A binder at this site on the ribosomal silencing factor RsfS, from an Omnitrophica bacterium, has to cover greasy side chains while accommodating the charges beside them. The target's strands present W77 and L79 along with the acidic E70 and D81, and a helical stretch adds I94, F97, Y98 and L103. All structures and binding changes described here are computed, and none is confirmed by measurement.

Target sequence: MLPKKIATTIRELAEDKKAEDVLILDVKKQSSFAHYFIITHGNTERHVTAIAENIASEMKKKGEPAWQVEGLRESKWVLLDFGSVVVHVFLKDIREFYALERLWGDAKRI

Starting nanobody (VHH): QVQLVESGGGLVQAGGSLRLSCAASGRTISIALMGWFRQAQGKEREFVATILVSNGNLYYTNSVKGRFTISRDDATNTVYLQMNSLKPEDTAIYYCAANRVPSSFDPRSESEYKYWGQGTQVTVSS

Numbering is sequential along each chain rather than following an antibody scheme. Mutations are always in the binder, and each trial is compared with the baseline, the best design so far.

In trial 1, A32I leaves the predicted interaction undisturbed. The CDR1 alanine rests against target W77, and isoleucine also reaches Y98, but binder R100 stops packing on target E70. Gain and loss may cancel, and the baseline stays.

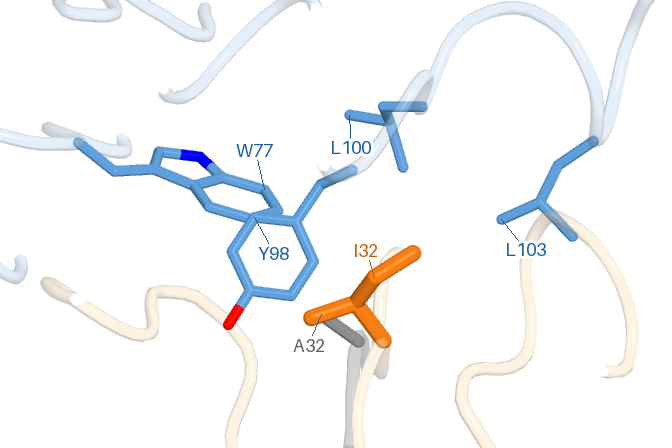
A32I near target W77, Y98, L100 and L103, with the old side chain gray, the new one orange and target residues blue. The close-ups each come from a single predicted structure, whose polar contacts are dashed; the text follows the consensus of the predictions, so the two can differ.

In trial 2, the P102K variant's predicted affinity is lower than the baseline's. This CDR3 proline lies against target W77 and Y98, and with lysine the model finds no reliable binding mode. A flexible, charged side chain may be a poor substitute in these surroundings.

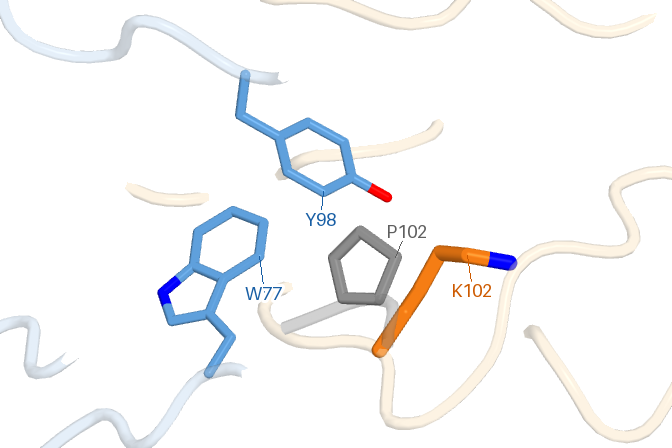
P102K beside target W77 and Y98.

Trial 3's L33M variant is expected to bind on par with the baseline. The CDR1 leucine touches target Y98, whereas methionine holds no lasting contact, so that touch probably contributes little. Leucine stays.

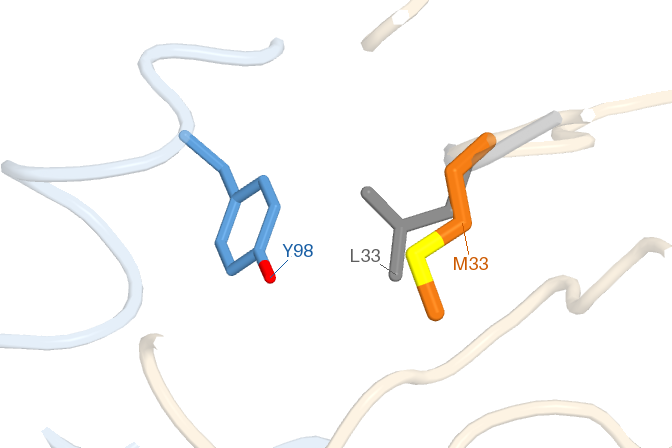
L33M next to target Y98.

In trial 4, R27Q renders the modelled binder less sticky. The CDR1 arginine forms a salt bridge with target D81 and a hydrogen bond to the G83 backbone. Glutamine can donate hydrogen bonds but has no charge, which may be why its placement becomes uncertain.

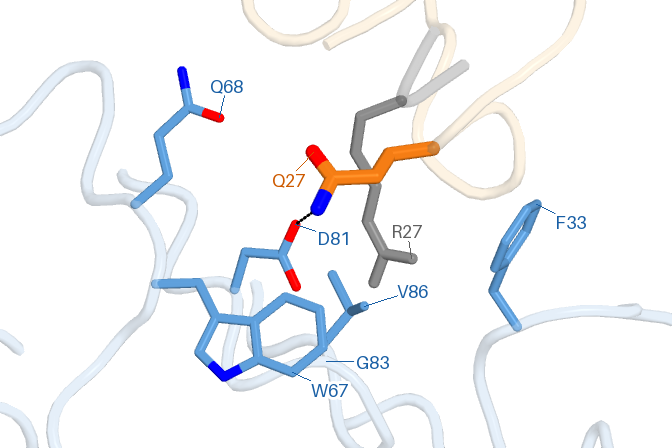
R27Q among target F33, W67, Q68, D81, G83 and V86.

With A32W+S103Y+S104M in trial 5, the predicted interaction is undermined. Besides A32's contact with target W77, the mutations affect CDR3, where S103 hydrogen-bonds to target E74 and packs against K76, and S104 makes a backbone hydrogen bond to Y98. No clear pose emerges. Crowding by the larger side chains is plausible, but none can be singled out.

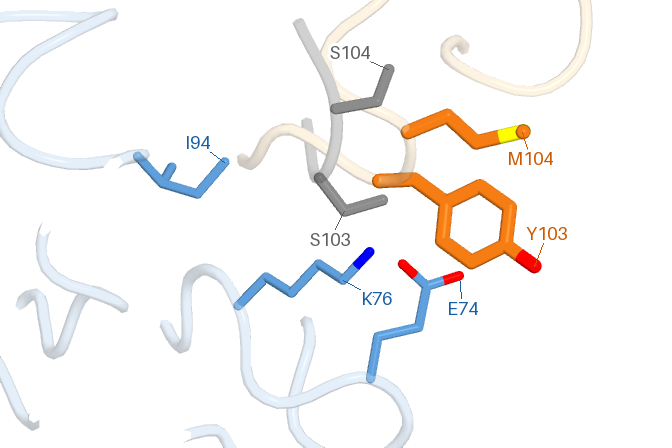
S103Y+S104M, laid onto the earlier design's pose, with target E74, K76 and I94.

In trial 6, S30G has a lower computed affinity than the baseline, and no dependable pose. Glycine removes the hydroxyl available for a hydrogen bond to target H88 and can also loosen CDR1. Either effect could explain the loss.

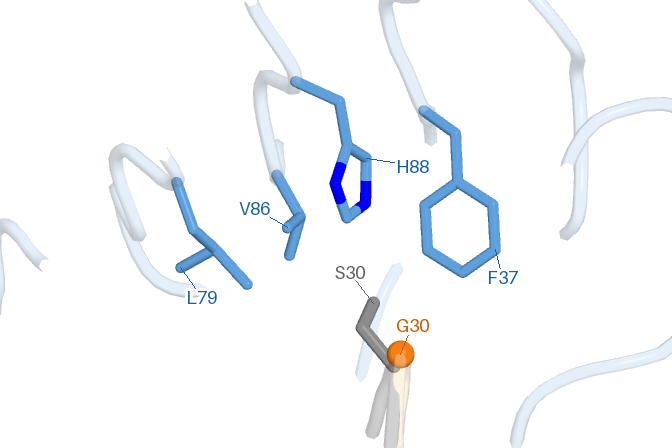
S30G near target F37, L79, V86 and H88.

Trial 7's R27N variant is predicted to bind more weakly, and its orientation is unresolved. Asparagine is neutral like glutamine and shorter still. Together, the two results suggest that an amide cannot replace arginine's charge and reach toward target D81.

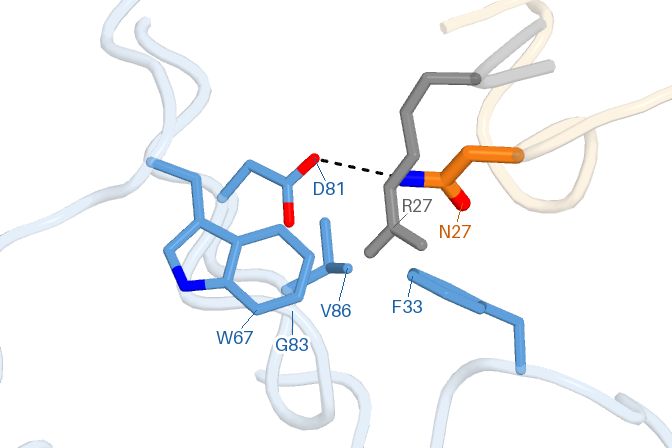
R27N with target F33, W67, D81, G83 and V86.

In trial 8, R27V+S54T+Y115K makes the modelled binder far less sticky, with no settled pose. Valine cannot pair with target D81. Threonine adds a branch where CDR2's S54 hydrogen-bonds to the target's Y98 backbone and packs on L100, and lysine replaces a CDR3 tyrosine bonded to target E70. Losing arginine probably contributes, but the shares are unknown.

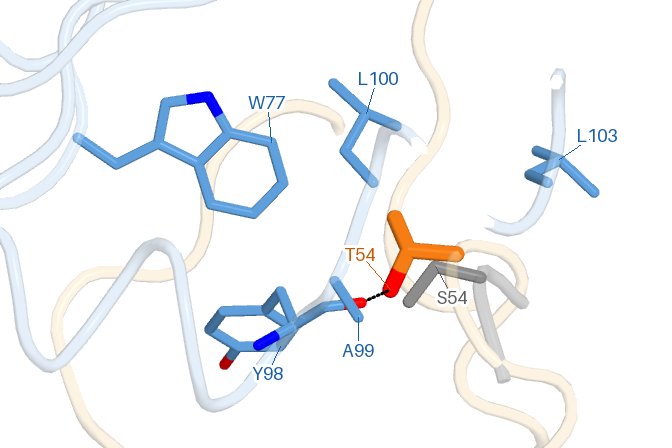
S54T beside target W77, Y98, A99, L100 and L103.

Owing to I29F+A32L+V101Y in trial 9, the computed interaction is weakened. In the baseline, CDR1's I29 sits against target F33 and F37, A32 against W77, and CDR3's V101 against E70, W77 and L79. The variant cannot be placed reliably, perhaps because these already occupied spaces cannot take so much extra bulk at once.

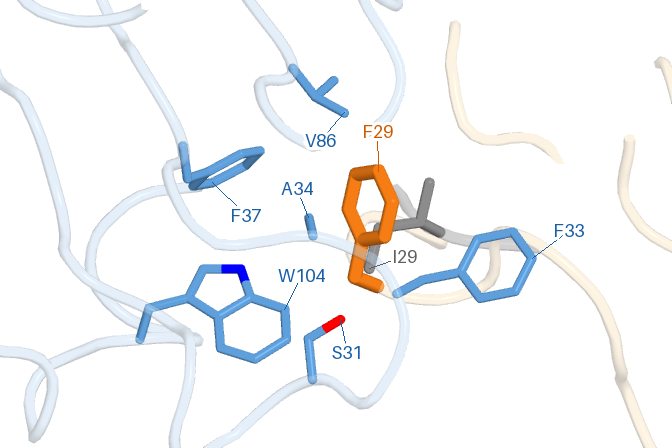
I29F among target S31, F33, A34, F37, V86 and W104.

In trial 10, the predicted affinity of S54M+N55L+S104N falls below the baseline's, and the pose is uncertain. Methionine lacks the hydroxyl that S54 offers the target's Y98 backbone, a plausible cost. However, N55, which only grazes target F97 and Y98, and S104, bonded through its backbone to Y98, change too.

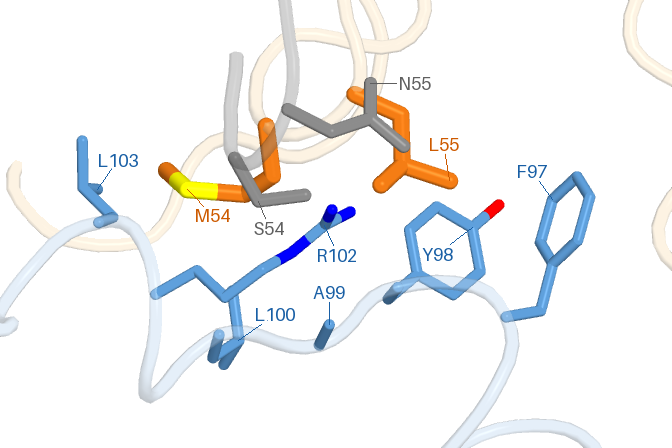
S54M+N55L near target F97, Y98, A99, L100, R102 and L103.

Trial 11's S54D variant is expected to bind much more weakly, with no credible pose. This isolates position 54. Serine can donate a hydrogen bond to a backbone carbonyl, which charged aspartate cannot, and a carboxylate would be costly to bury against target L100. A small, neutral donor appears to suit this spot.

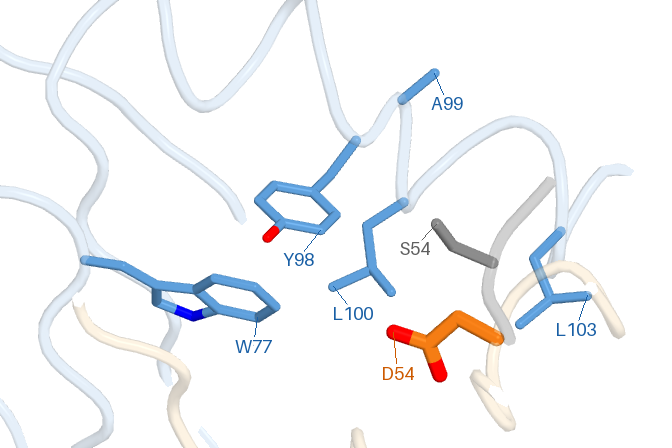
S54D with target W77, Y98, A99, L100 and L103.

In trial 12, F105L renders the modelled binder stickier. The CDR3 phenylalanine lies against target D93, I94 and F97. Leucine keeps the hydrophobic I94 and F97 contacts and leaves D93, while binder N55 gains a hydrogen bond to the target's F97 backbone. The smaller side chain may let the loops seat better on the helix. F105L joins the baseline.

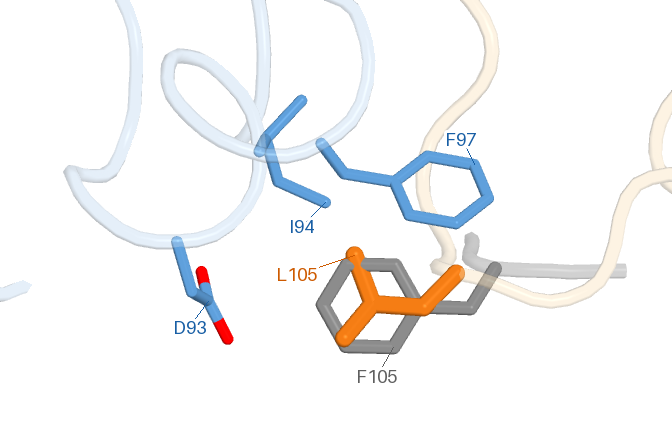
F105L against target D93, I94 and F97.

With R27N+S54E+S104F in trial 13, the predicted interaction is severely undermined and no pose is well defined. The salt bridge to target D81 is forfeited, and phenylalanine adds bulk beside Y98. An acid again replaces S54, which in this baseline also shares a backbone-to-backbone hydrogen bond with target L103. The outcome agrees with the single mutations at 27 and 54, but says little about 104.

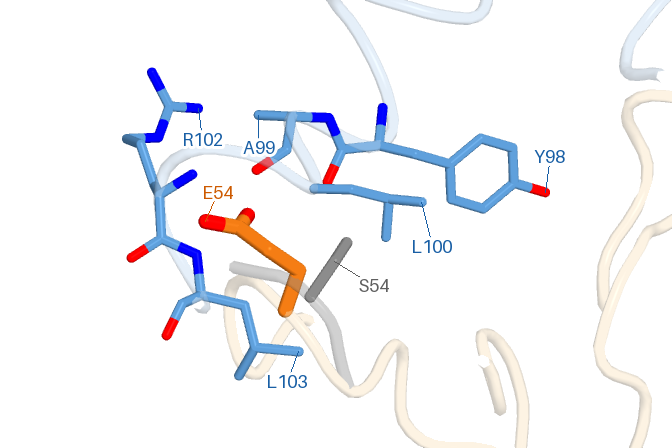
S54E near target Y98, A99, L100, R102 and L103.

In trial 14, P102K, now alongside L105, has a lower predicted affinity than the baseline. Proline still packs on target W77 and Y98, and the lysine variant again lacks a trustworthy pose. F105L alone does not appear to accommodate it.

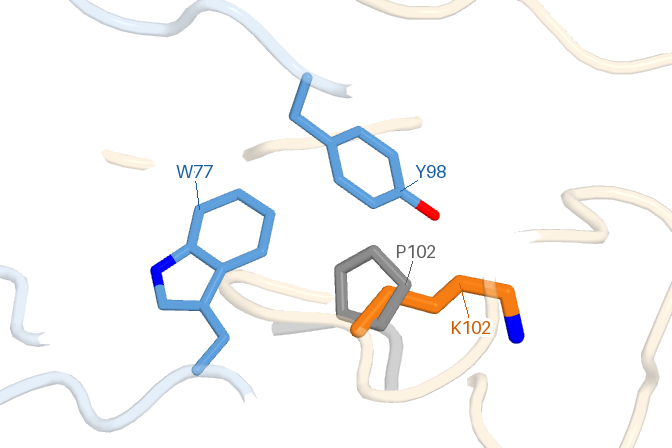
P102K in the F105L background, with target W77 and Y98.

Trial 15's P102I variant is predicted to bind more strongly. Isoleucine keeps target W77 and trades Y98 for F97, plausibly a good hydrophobic fit with a freer backbone. Elsewhere, binder R27 gains a hydrogen bond to the target's F33 backbone and packs on G83, and binder I29 reaches target W104. Binder S30 loses its bond to target H88, and binder L33 and L52 leave Y98. The benefit may therefore be spread across the interface. P102I enters the baseline.

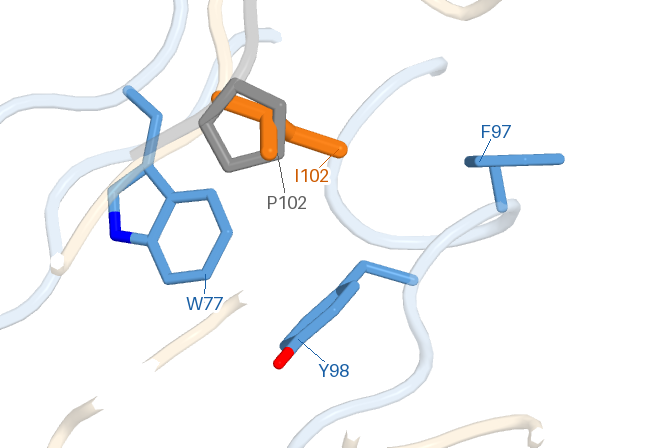
P102I beside target W77, F97 and Y98.

In trial 16, N55S+N57K+I102K leaves the modelled binder far less sticky and without a clear pose. In CDR2, serine may be too short to keep N55's hydrogen bond to the target's F97 backbone, and lysine puts a charge where N57 brushes F97. I102's packing on target W77 and F97 is at stake too, so the cause is ambiguous.

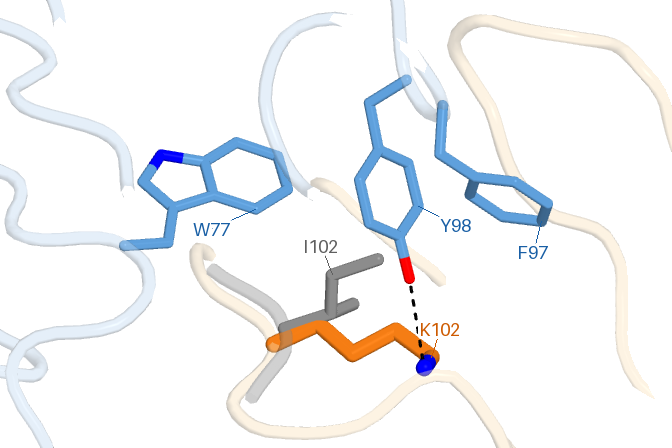
I102K with target W77, F97 and Y98.

Through V53F+R100S+I102K in trial 17, the predicted interaction is reinforced, and the pose shifts. In CDR2, V53 only skims target Y98 and L103, whereas phenylalanine packs on L103. In CDR3, R100 gives up its salt bridges to target E70 and D81, its Q68 hydrogen bond and its packing on E70 and L79; serine merely grazes W77 and Y98. Position 102 leaves target W77 and F97, and its lysine lies against the acidic E74.

Binder R27 now packs on target F33 instead of G83, and binder I29 moves from target F37 and W104 to L79 and D81. The shift may give lysine a setting it lacked in earlier trials, though no mutation can be credited alone. All three are carried forward.

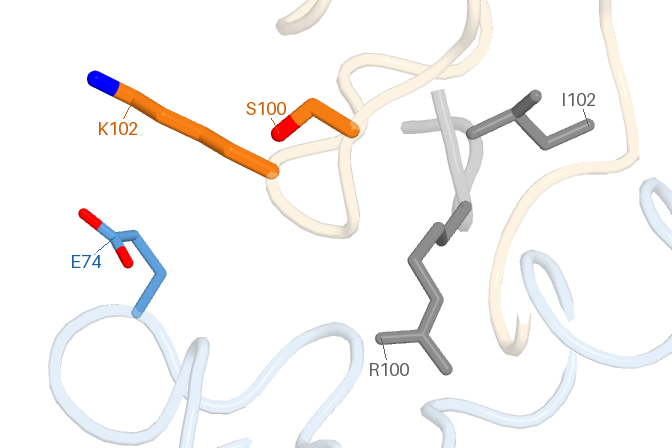
R100S+I102K near target E74, with the old binder laid onto the new pose.

In trial 18, the L52I variant's computed affinity is lower than the baseline's. In the shifted pose, this CDR2 leucine touches both target F97 and Y98, while isoleucine keeps only F97. The two are isomers, so the position of the branch probably matters.

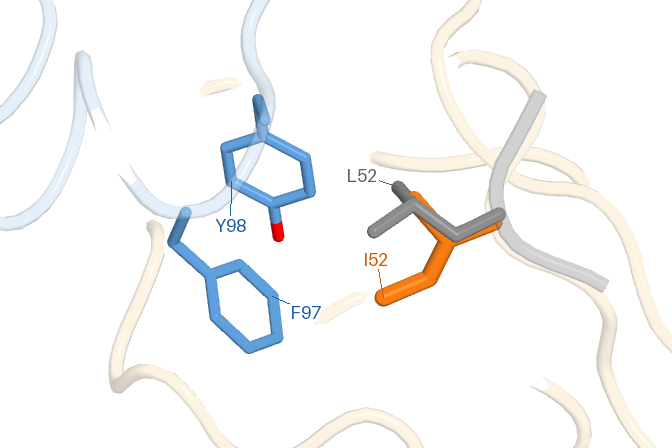
L52I against target F97 and Y98.

Trial 19's F53L+K102P+S103P variant is expected to bind far more weakly, and its placement is unresolved. The mutations replace the ring on target L103, the lysine at E74 and the serine now against I94. Adjacent prolines may force CDR3 out of shape, although the three changes are not separated.

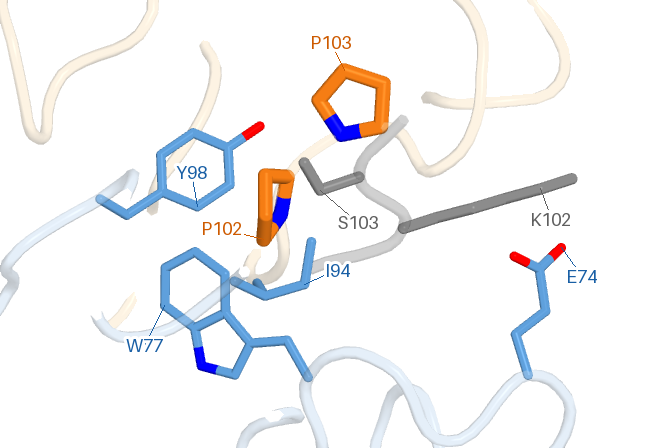
K102P+S103P among target E74, W77, I94 and Y98.

The best design is that of trial 17, which differs from the start by V53F+R100S+P102K+F105L and is predicted to bind far better, with a well-defined interface.

Final sequence: QVQLVESGGGLVQAGGSLRLSCAASGRTISIALMGWFRQAQGKEREFVATILFSNGNLYYTNSVKGRFTISRDDATNTVYLQMNSLKPEDTAIYYCAANSVKSSLDPRSESEYKYWGQGTQVTVSS

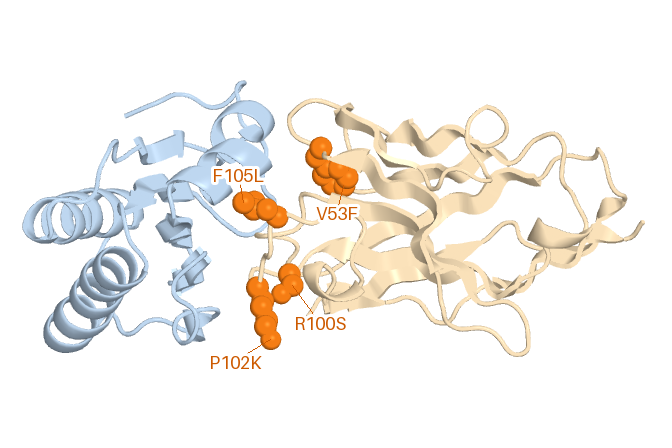
The whole final complex, with the target pale blue, the binder pale orange and side chains that differ from the start as orange spheres.

The predictions favor a binder with arginine at 27 to pair with target D81, and a small, neutral serine at 54 to meet the target's Y98 backbone. Around these, they favor hydrophobic side chains of the right shape: leucine at 52 across target F97 and Y98, and leucine rather than phenylalanine at 105 against I94 and F97. In the final model, binder I29 covers target F33, L79 and V86, binder V101 rests on W77, and binder K114 forms a salt bridge with E70, though none of these is tested alone.

Binder position 102 depends on context. Isoleucine is favored against target W77 and F97, while lysine is favored only together with F53 and S100, where it lies beside E74. The predictions argue against neutral amides at 27, an acid at 54, glycine at 30 in the starting pose, isoleucine at 52, and enlarging several contact residues at once.